# Editing a minibinder against a Halanaerobium helix-turn-helix protein

The target is a helix-turn-helix protein from Halanaerobium.

Target sequence: MIPRQISVEDGMQECLRIGMKNRILYGLIYAEEIPMSIMADKLGVHPAEISRWCCEGKIPDKEVRKKIADYFKLPEQIIFWESNL

Starting binder: MSEYEELFSIAIDYLKESVKNGKIDVKEAKRQAKKLFIALIFLIEDDPEGRKEIKELAEEAIEAIEKIVD

The two are predicted to dock like this:
């Protein structure tokens, strides 16, 4: 019997209860109301990277940060406010 | 001023400038401001007074964006 794996969305909801490191980015993505796989495709990343950004506070590469800022029409300093960028 | 007011002010000024520069229209700017409002709710989810303040700031921001242009 293989243990049940947590989806990226389920993992992020669990992280939200414990203490998400980038809640602004998570909330922006949440407000898009699209599947995480679709968001990942739009940004050119794997869905697991989005979870690392939101839950663990990983700061993506400069190129990816620019894509995120362009998508949300907001400066990187707002989107990554909690990351002290 | 609260940390949320400063954050919202910076973001809203950015959106307003984007409208003035023709990068986005007023409708898109309003949409992104609303998404930022939703995002900030996660920062203050256990603070009802904070949520009320953020809602008021969001309403003011939407009005300010609407006044930029026709």
């Amino acid at each position: 019997m293989i243990p049940r794996q947590i989806s990226v969305e389920d993992g992020m909801q669990e992280c939200l209860r414990i203490g998400m490191k980038n809640r602004i980015l998570y909330g922006l993505i949440y407000a898009e109301e699209i599947p995480m796989s679709i968001m990942a495709d739009k940004l050119g990343v794997h869905p697991a990277e989005i979870s690392r950004w939101c839950c663990e506070g990983k700061i993506p590469d400069k190129e990816v940060r620019k894509k995120i800022a362009d998508y949300f029409k907001l400066p990187e300093q707002i989107i990554f406010w909690e990351s002290n960028l | 001023m609260s940390e949320y007011e400063e954050l919202f002010s910076i973001a809203i000024d950015y959106l307003k400038e984007s409208v003035k520069n023709g990068k986005i229209d007023v409708k898109e700017a309003k949409r992104q401001a609303k998404k930022l409002f939703i995002a900030l709710i996660f920062l203050i989810e256990d603070d009802p007074e904070g949520r009320k303040e953020i809602k008021e700031l969001a309403e003011e921001a939407i009005e300010a964006i609407e006044k930029i242009v026709d």

All structures and binding outcomes here are computed predictions, not measurements.

## L15M

The starting binder is the first parent. Its L15, in helix 1, lies against target K73 and L74. There is reason to expect that L15M weakens binding. Methionine keeps target L74 but loses K73, and new contacts from binder L40 and L43 apparently do not compensate. The parent stays.

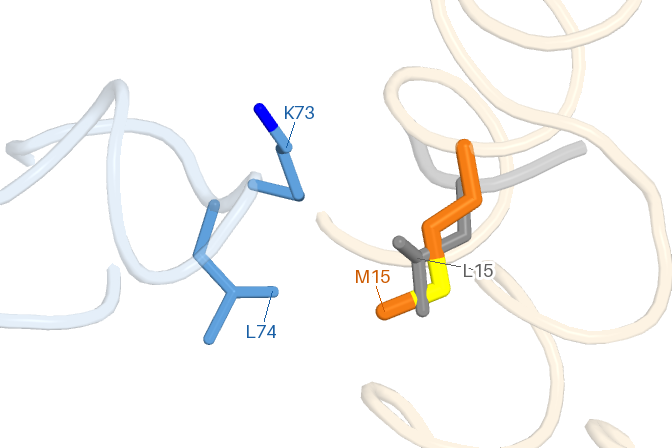
L15M beside target K73 and L74, with the old side chain gray, the new one orange and target residues blue. Only one of the repeated predictions is pictured each time, with dashes for its possible hydrogen bonds; the discussion ignores those that don't recur across predictions.

## A39G

Binder A39, in helix 2, rests against target I24, G27 and L28. A39G is predicted to hurt binding and is dropped. Glycine only grazes target R23, I24 and G27. Although neighboring binder residues gain contacts, removing the methyl probably loosens the fit and destabilizes the helix.

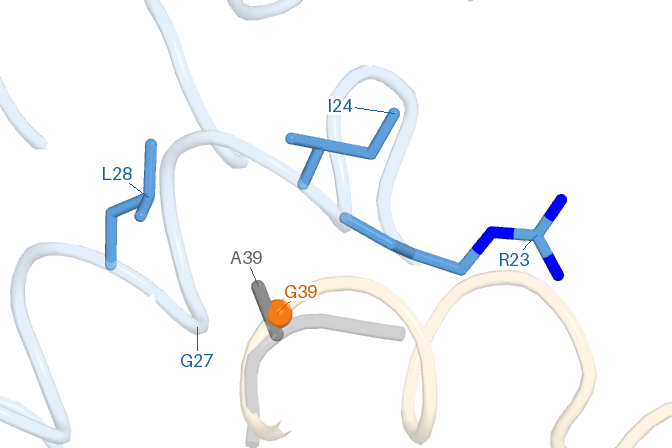
A39G with target R23, I24, G27 and L28.

## Y14L

Y14L replaces a helix 1 tyrosine that covers target loop residues K73, L74 and P75. The predicted direction for binding is sharply downward, so the parent stays. The mutant cannot be placed reliably on the target. Leucine may lack the reach and broad face that the ring offers this loop.

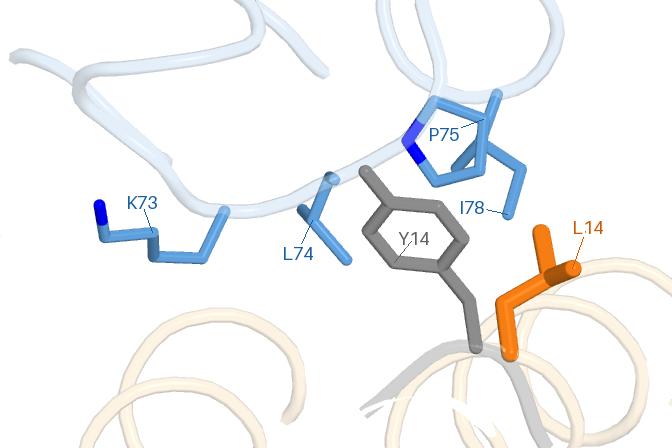
Y14L with target K73, L74, P75 and I78.

## K35D/L36G

In helix 2, binder K35 contacts target A31 and forms a salt bridge with E32, while binder L36 brushes target L28 and I78. Modelled binding after K35D/L36G falls far below the parent's, and neither edit is kept. No dependable complex emerges. Aspartate could repel target E32 and glycine could loosen the helix, but this mutant cannot separate the effects.

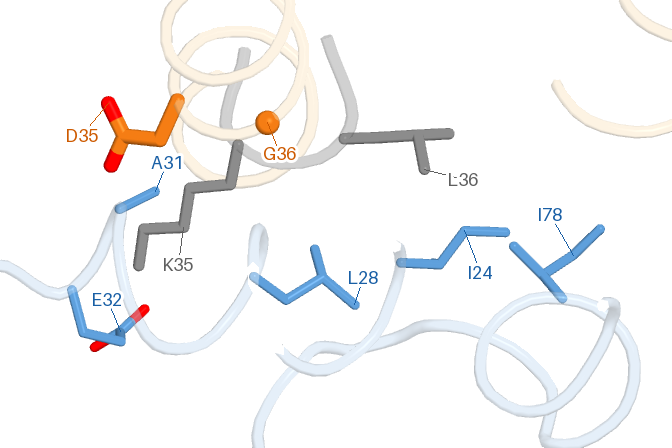
K35D/L36G laid onto the parent's pose, with target I24, L28, A31, E32 and I78.

## A39E

A39E puts an acid where the binder's methyl meets target I24, G27 and L28. Given this edit, the binder is expected to bind far worse, so alanine stays. The mutant's placement is uncertain. Glutamate is probably too large for this close approach, and burying its charge would be costly.

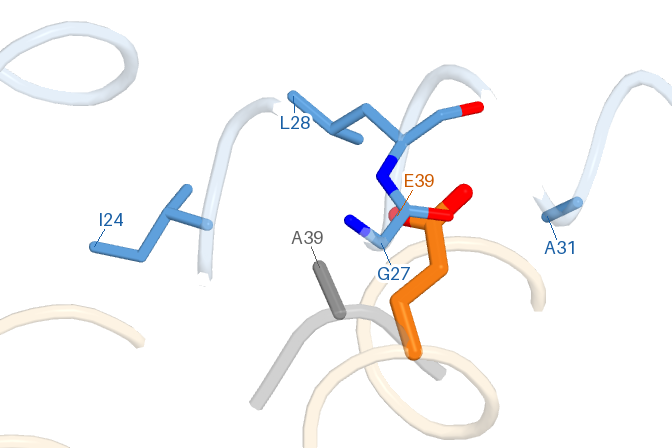
A39E with target I24, G27, L28 and A31.

## A39R

A39R offers a long, positive side chain to the same target patch of I24, G27 and L28. The mutant is predicted to be a far worse binder than the parent and is discarded. It has no convincing bound arrangement. Since both charges fare badly, size or burial likely matters more than sign.

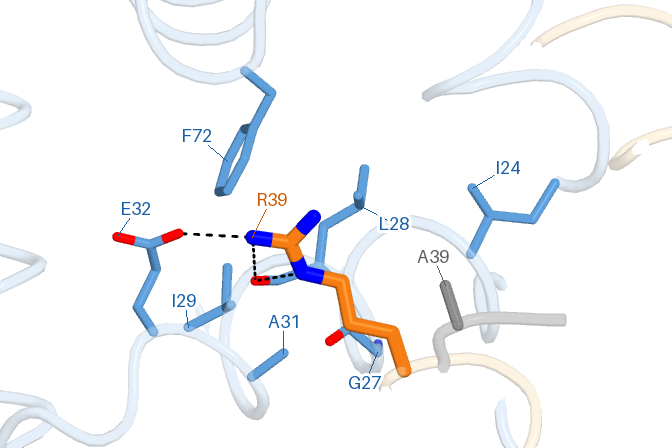
A39R with target I24, G27, L28 and their neighbors.

## A39Q

A39Q swaps the binder alanine facing target I24, G27 and L28 for a neutral amide. Much weaker binding is expected, and the parent stays. Again the complex is unresolved. Charge alone therefore cannot explain the pattern: target G27, which has no side chain, seems to let helix 2 approach so closely that little more than a methyl fits.

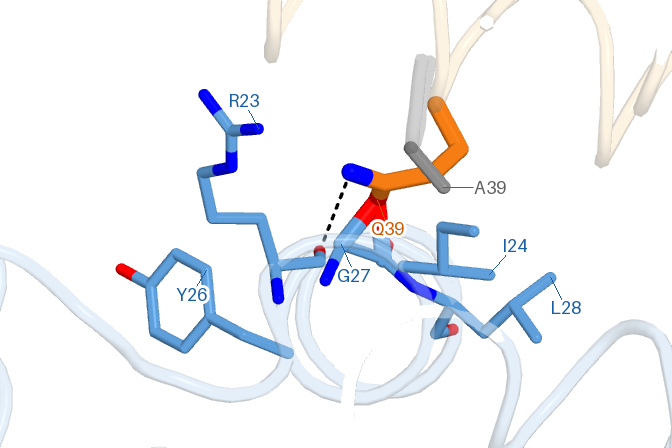
A39Q with target R23, I24, Y26, G27 and L28.

## L7R/I24V

Binder L7, in helix 1, touches target I78 and W81, and binder I24, in the loop, touches target K73. L7R/I24V is computed to hurt binding severely and is dropped. There is no trustworthy pose to inspect. Arginine on a hydrophobic patch is a plausible cause, though the shorter loop side chain may contribute.

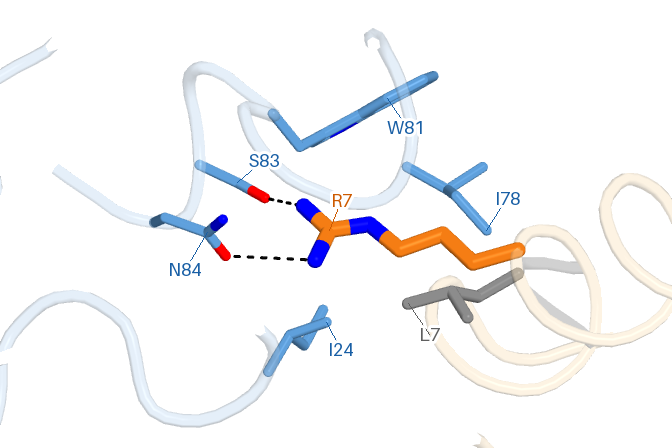
L7R with target I24, I78, W81, S83 and N84.

## L36A

L36A trims a helix 2 leucine that only skims target L28 and I78. Predicted binding heads steeply downward, so leucine stays. The mutant finds no reliable placement, which such light contacts do not explain. Leucine may support the binder's own fold or fill space beneath the interface, which would also fit K35D/L36G.

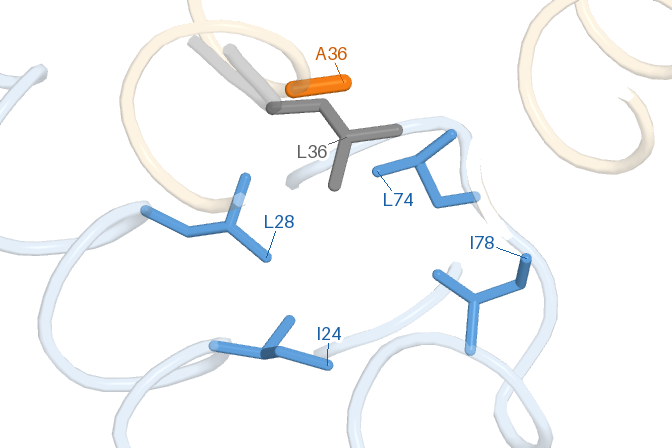
L36A with target I24, L28, L74 and I78.

## L7F

L7F puts a ring in place of the binder leucine against target I78 and W81. Modelled binding moves neither up nor down, and the parent stays. Phenylalanine keeps both contacts and reaches target I24, while binder I10 gains target Q77. Binder E3 and Q32 lose packing against target W81 and F72, respectively, so gains and losses may cancel.

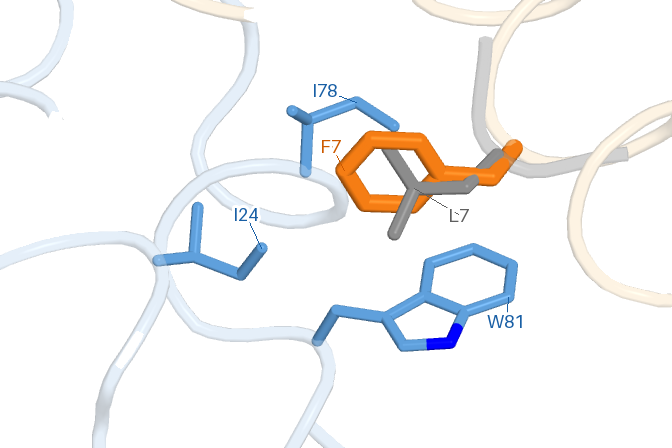
L7F with target I24, I78 and W81.

## L15W/F42I

Binder L15 touches target K73 and L74, while binder F42, in helix 2, spans target L16, Y26, G27 and Y30. With L15W/F42I the binder is predicted to bind better, and this mutant becomes the parent.

Binder W15 keeps target L74 and hydrogen-bonds to the K73 backbone. Binder I42 retains only target G27 and Y30, and binder Q32 and K35 lose some packing. The hydrogen bond, which neither a leucine nor a methionine side chain can donate, may outweigh these losses, but neither edit is tested alone.

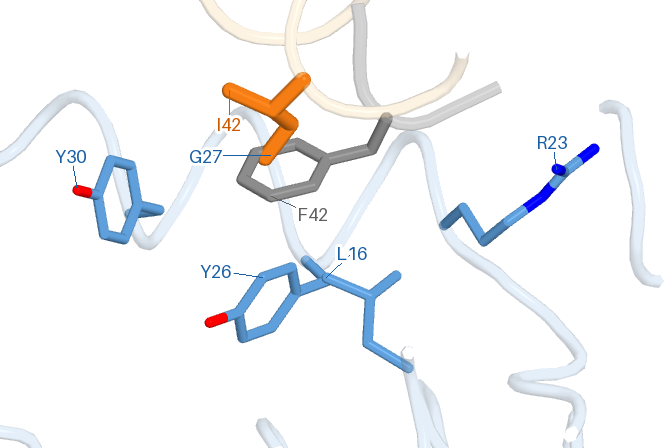
F42I with target L16, R23, Y26, G27 and Y30.

## I38F

I38F enlarges a helix 2 residue that sits against target A31. The mutant is predicted to bind worse than the parent and is dropped. Phenylalanine contacts target Y30 instead, suggesting that the ring cannot settle where the compact isoleucine does.

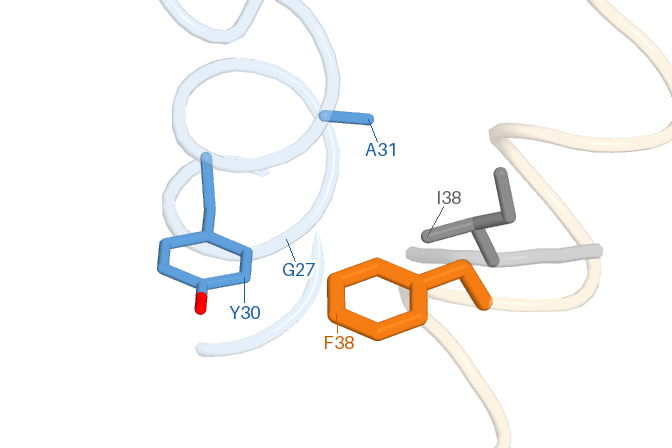
I38F with target G27, Y30 and A31.

## E3P

Binder E3, early in helix 1, lies against target W81 and hydrogen-bonds to it. E3P is expected to weaken binding, so glutamate stays. Proline makes no lasting target contact. Its side chain cannot hydrogen-bond, and losing the hold on the tryptophan probably explains the decline.

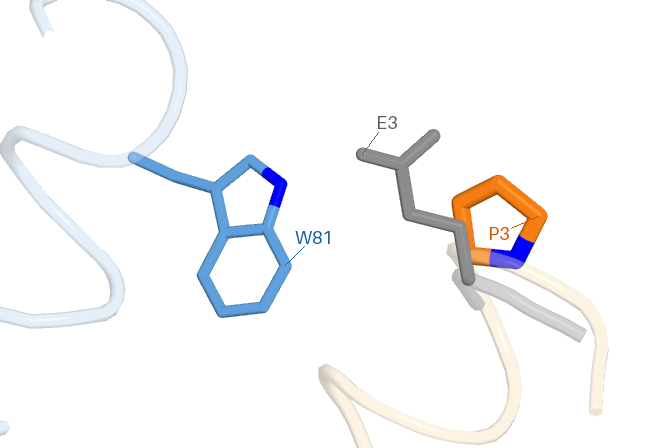
E3P with target W81.

## V26L

Binder V26, in helix 2, has no persistent contact with the target. In the prediction, V26L neither helps nor hurts binding, and the parent stays. Leucine also remains clear of the target, as seems reasonable for a conservative edit outside the interface.

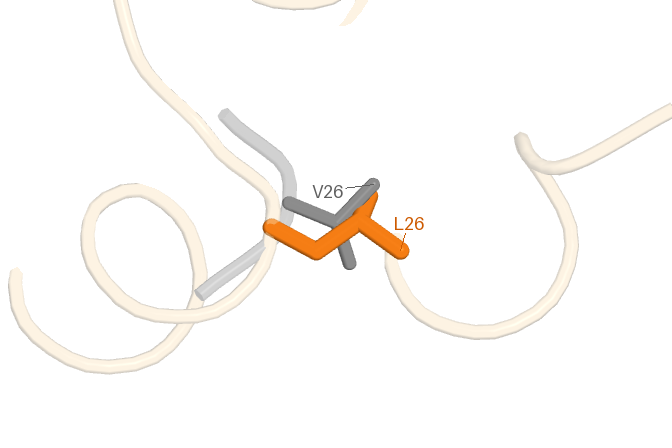
V26L, with no target residue close enough to draw.

## A11G

A11G removes a helix 1 methyl that lightly touches target L74 and I78 in the parent. The predicted trend in binding is strongly downward, and the edit is dropped. Glycine still grazes target I78, but binder W15 loses its hydrogen bond to target K73, and binder I24 loses contact with that residue too. A more flexible helix may disturb these distant contacts.

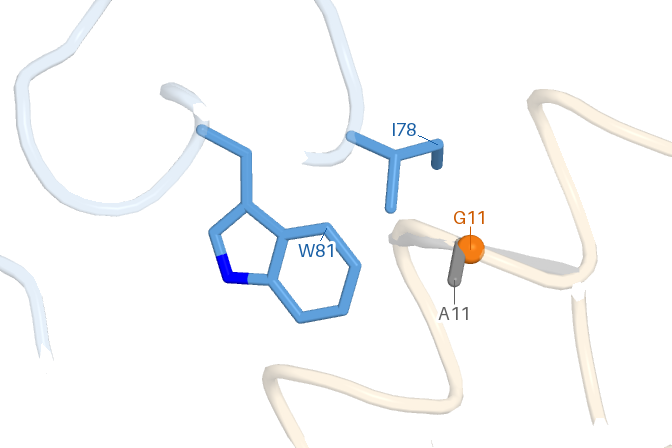
A11G with target I78 and W81, the parent laid onto the mutant's pose.

## I10L/A39M

Binder I10, in helix 1, contacts target Q77, I78 and W81, while binder A39 meets target G27 and L28. After I10L/A39M, modelled binding drops far below the parent's, and neither edit is kept. The bound geometry is uncertain. Crowding by methionine would match the other large residues at position 39, but I10L could share the blame.

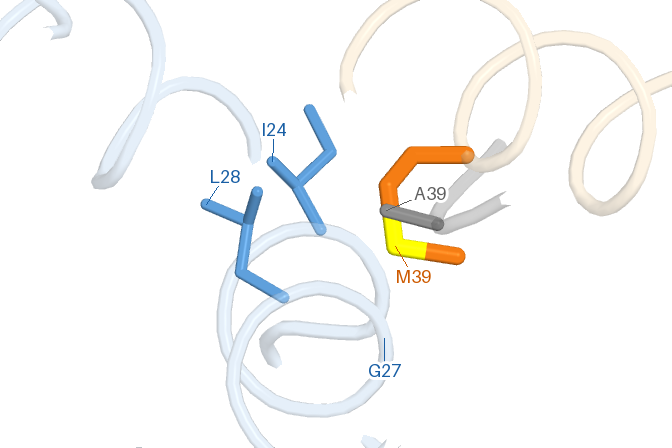
A39M with target I24, G27 and L28.

## Q32A

Q32A shortens a helix 2 glutamine that touches target K73. With this edit the binder is expected to bind better, and the mutant becomes the parent. Alanine keeps the contact, and binder K35 gains a hydrogen bond to the backbone of target A31. A small, helix-favoring residue may let this stretch seat more comfortably.

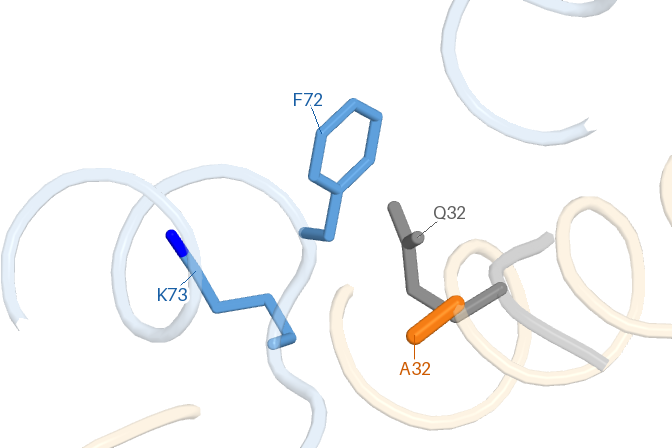
Q32A with target F72 and K73.

## L43F

Binder L43, in helix 2, lies against target R23 and Y26. The L43F mutant is predicted to be a better binder than the parent and is kept. Phenylalanine holds both contacts and reaches target L16, which binder F42 once touched. Binder K35, I38 and I42 gain packing against target A31, Y30 and Y26, respectively, suggesting a closer fit along the helix.

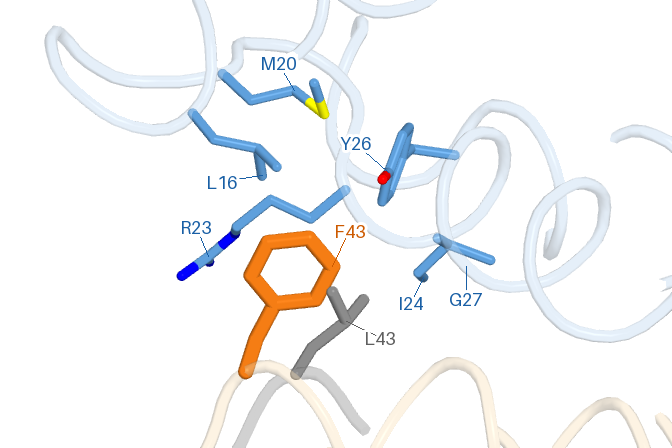
L43F with target L16, M20, R23, I24, Y26 and G27.

## Final design: L15W/Q32A/F42I/L43F

The best design carries L15W/Q32A/F42I/L43F. It is predicted to bind far better than the start, and its interface is modelled with confidence.

Final sequence: MSEYEELFSIAIDYWKESVKNGKIDVKEAKRAAKKLFIALIIFIEDDPEGRKEIKELAEEAIEAIEKIVD

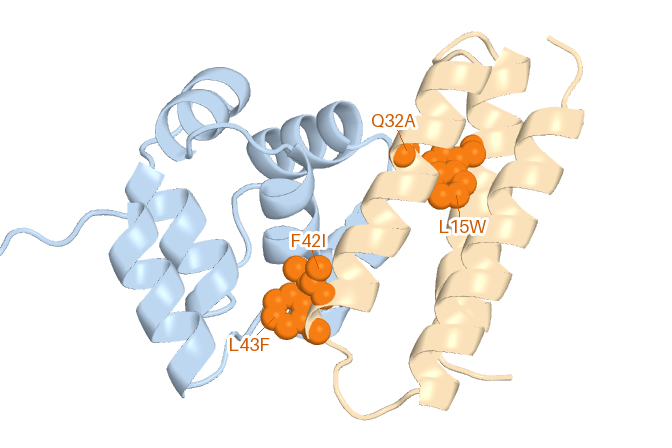
The final complex, with the target pale blue, the binder pale orange and side chains that differ from the start as orange spheres.

## What this target wants

The predictions favor two binder helices with largely hydrophobic faces. On helix 1, L7 and I10 cover target I78 and W81, with phenylalanine tolerated at position 7, and binder E3 supplies a hydrogen bond to target W81. The target's K73–P75 loop is best matched by aromatic residues: binder Y14 for packing, and W15, tested only alongside F42I, for a backbone hydrogen bond.

On helix 2, the predictions favor alanine at 39 against target G27 and L28, alanine at 32, leucine at 36 and isoleucine at 38. Binder K35 pairs with target E32, binder I42 lies against target Y26 and Y30, and phenylalanine at 43 reaches target L16, R23 and Y26.

They argue against anything larger than alanine at binder position 39, glycine in the interface helices, proline at 3, a ring at 38 and probably a charge at 7. Light target contact does not make a side chain expendable: trimming binder A11 or L36 carries a large predicted cost.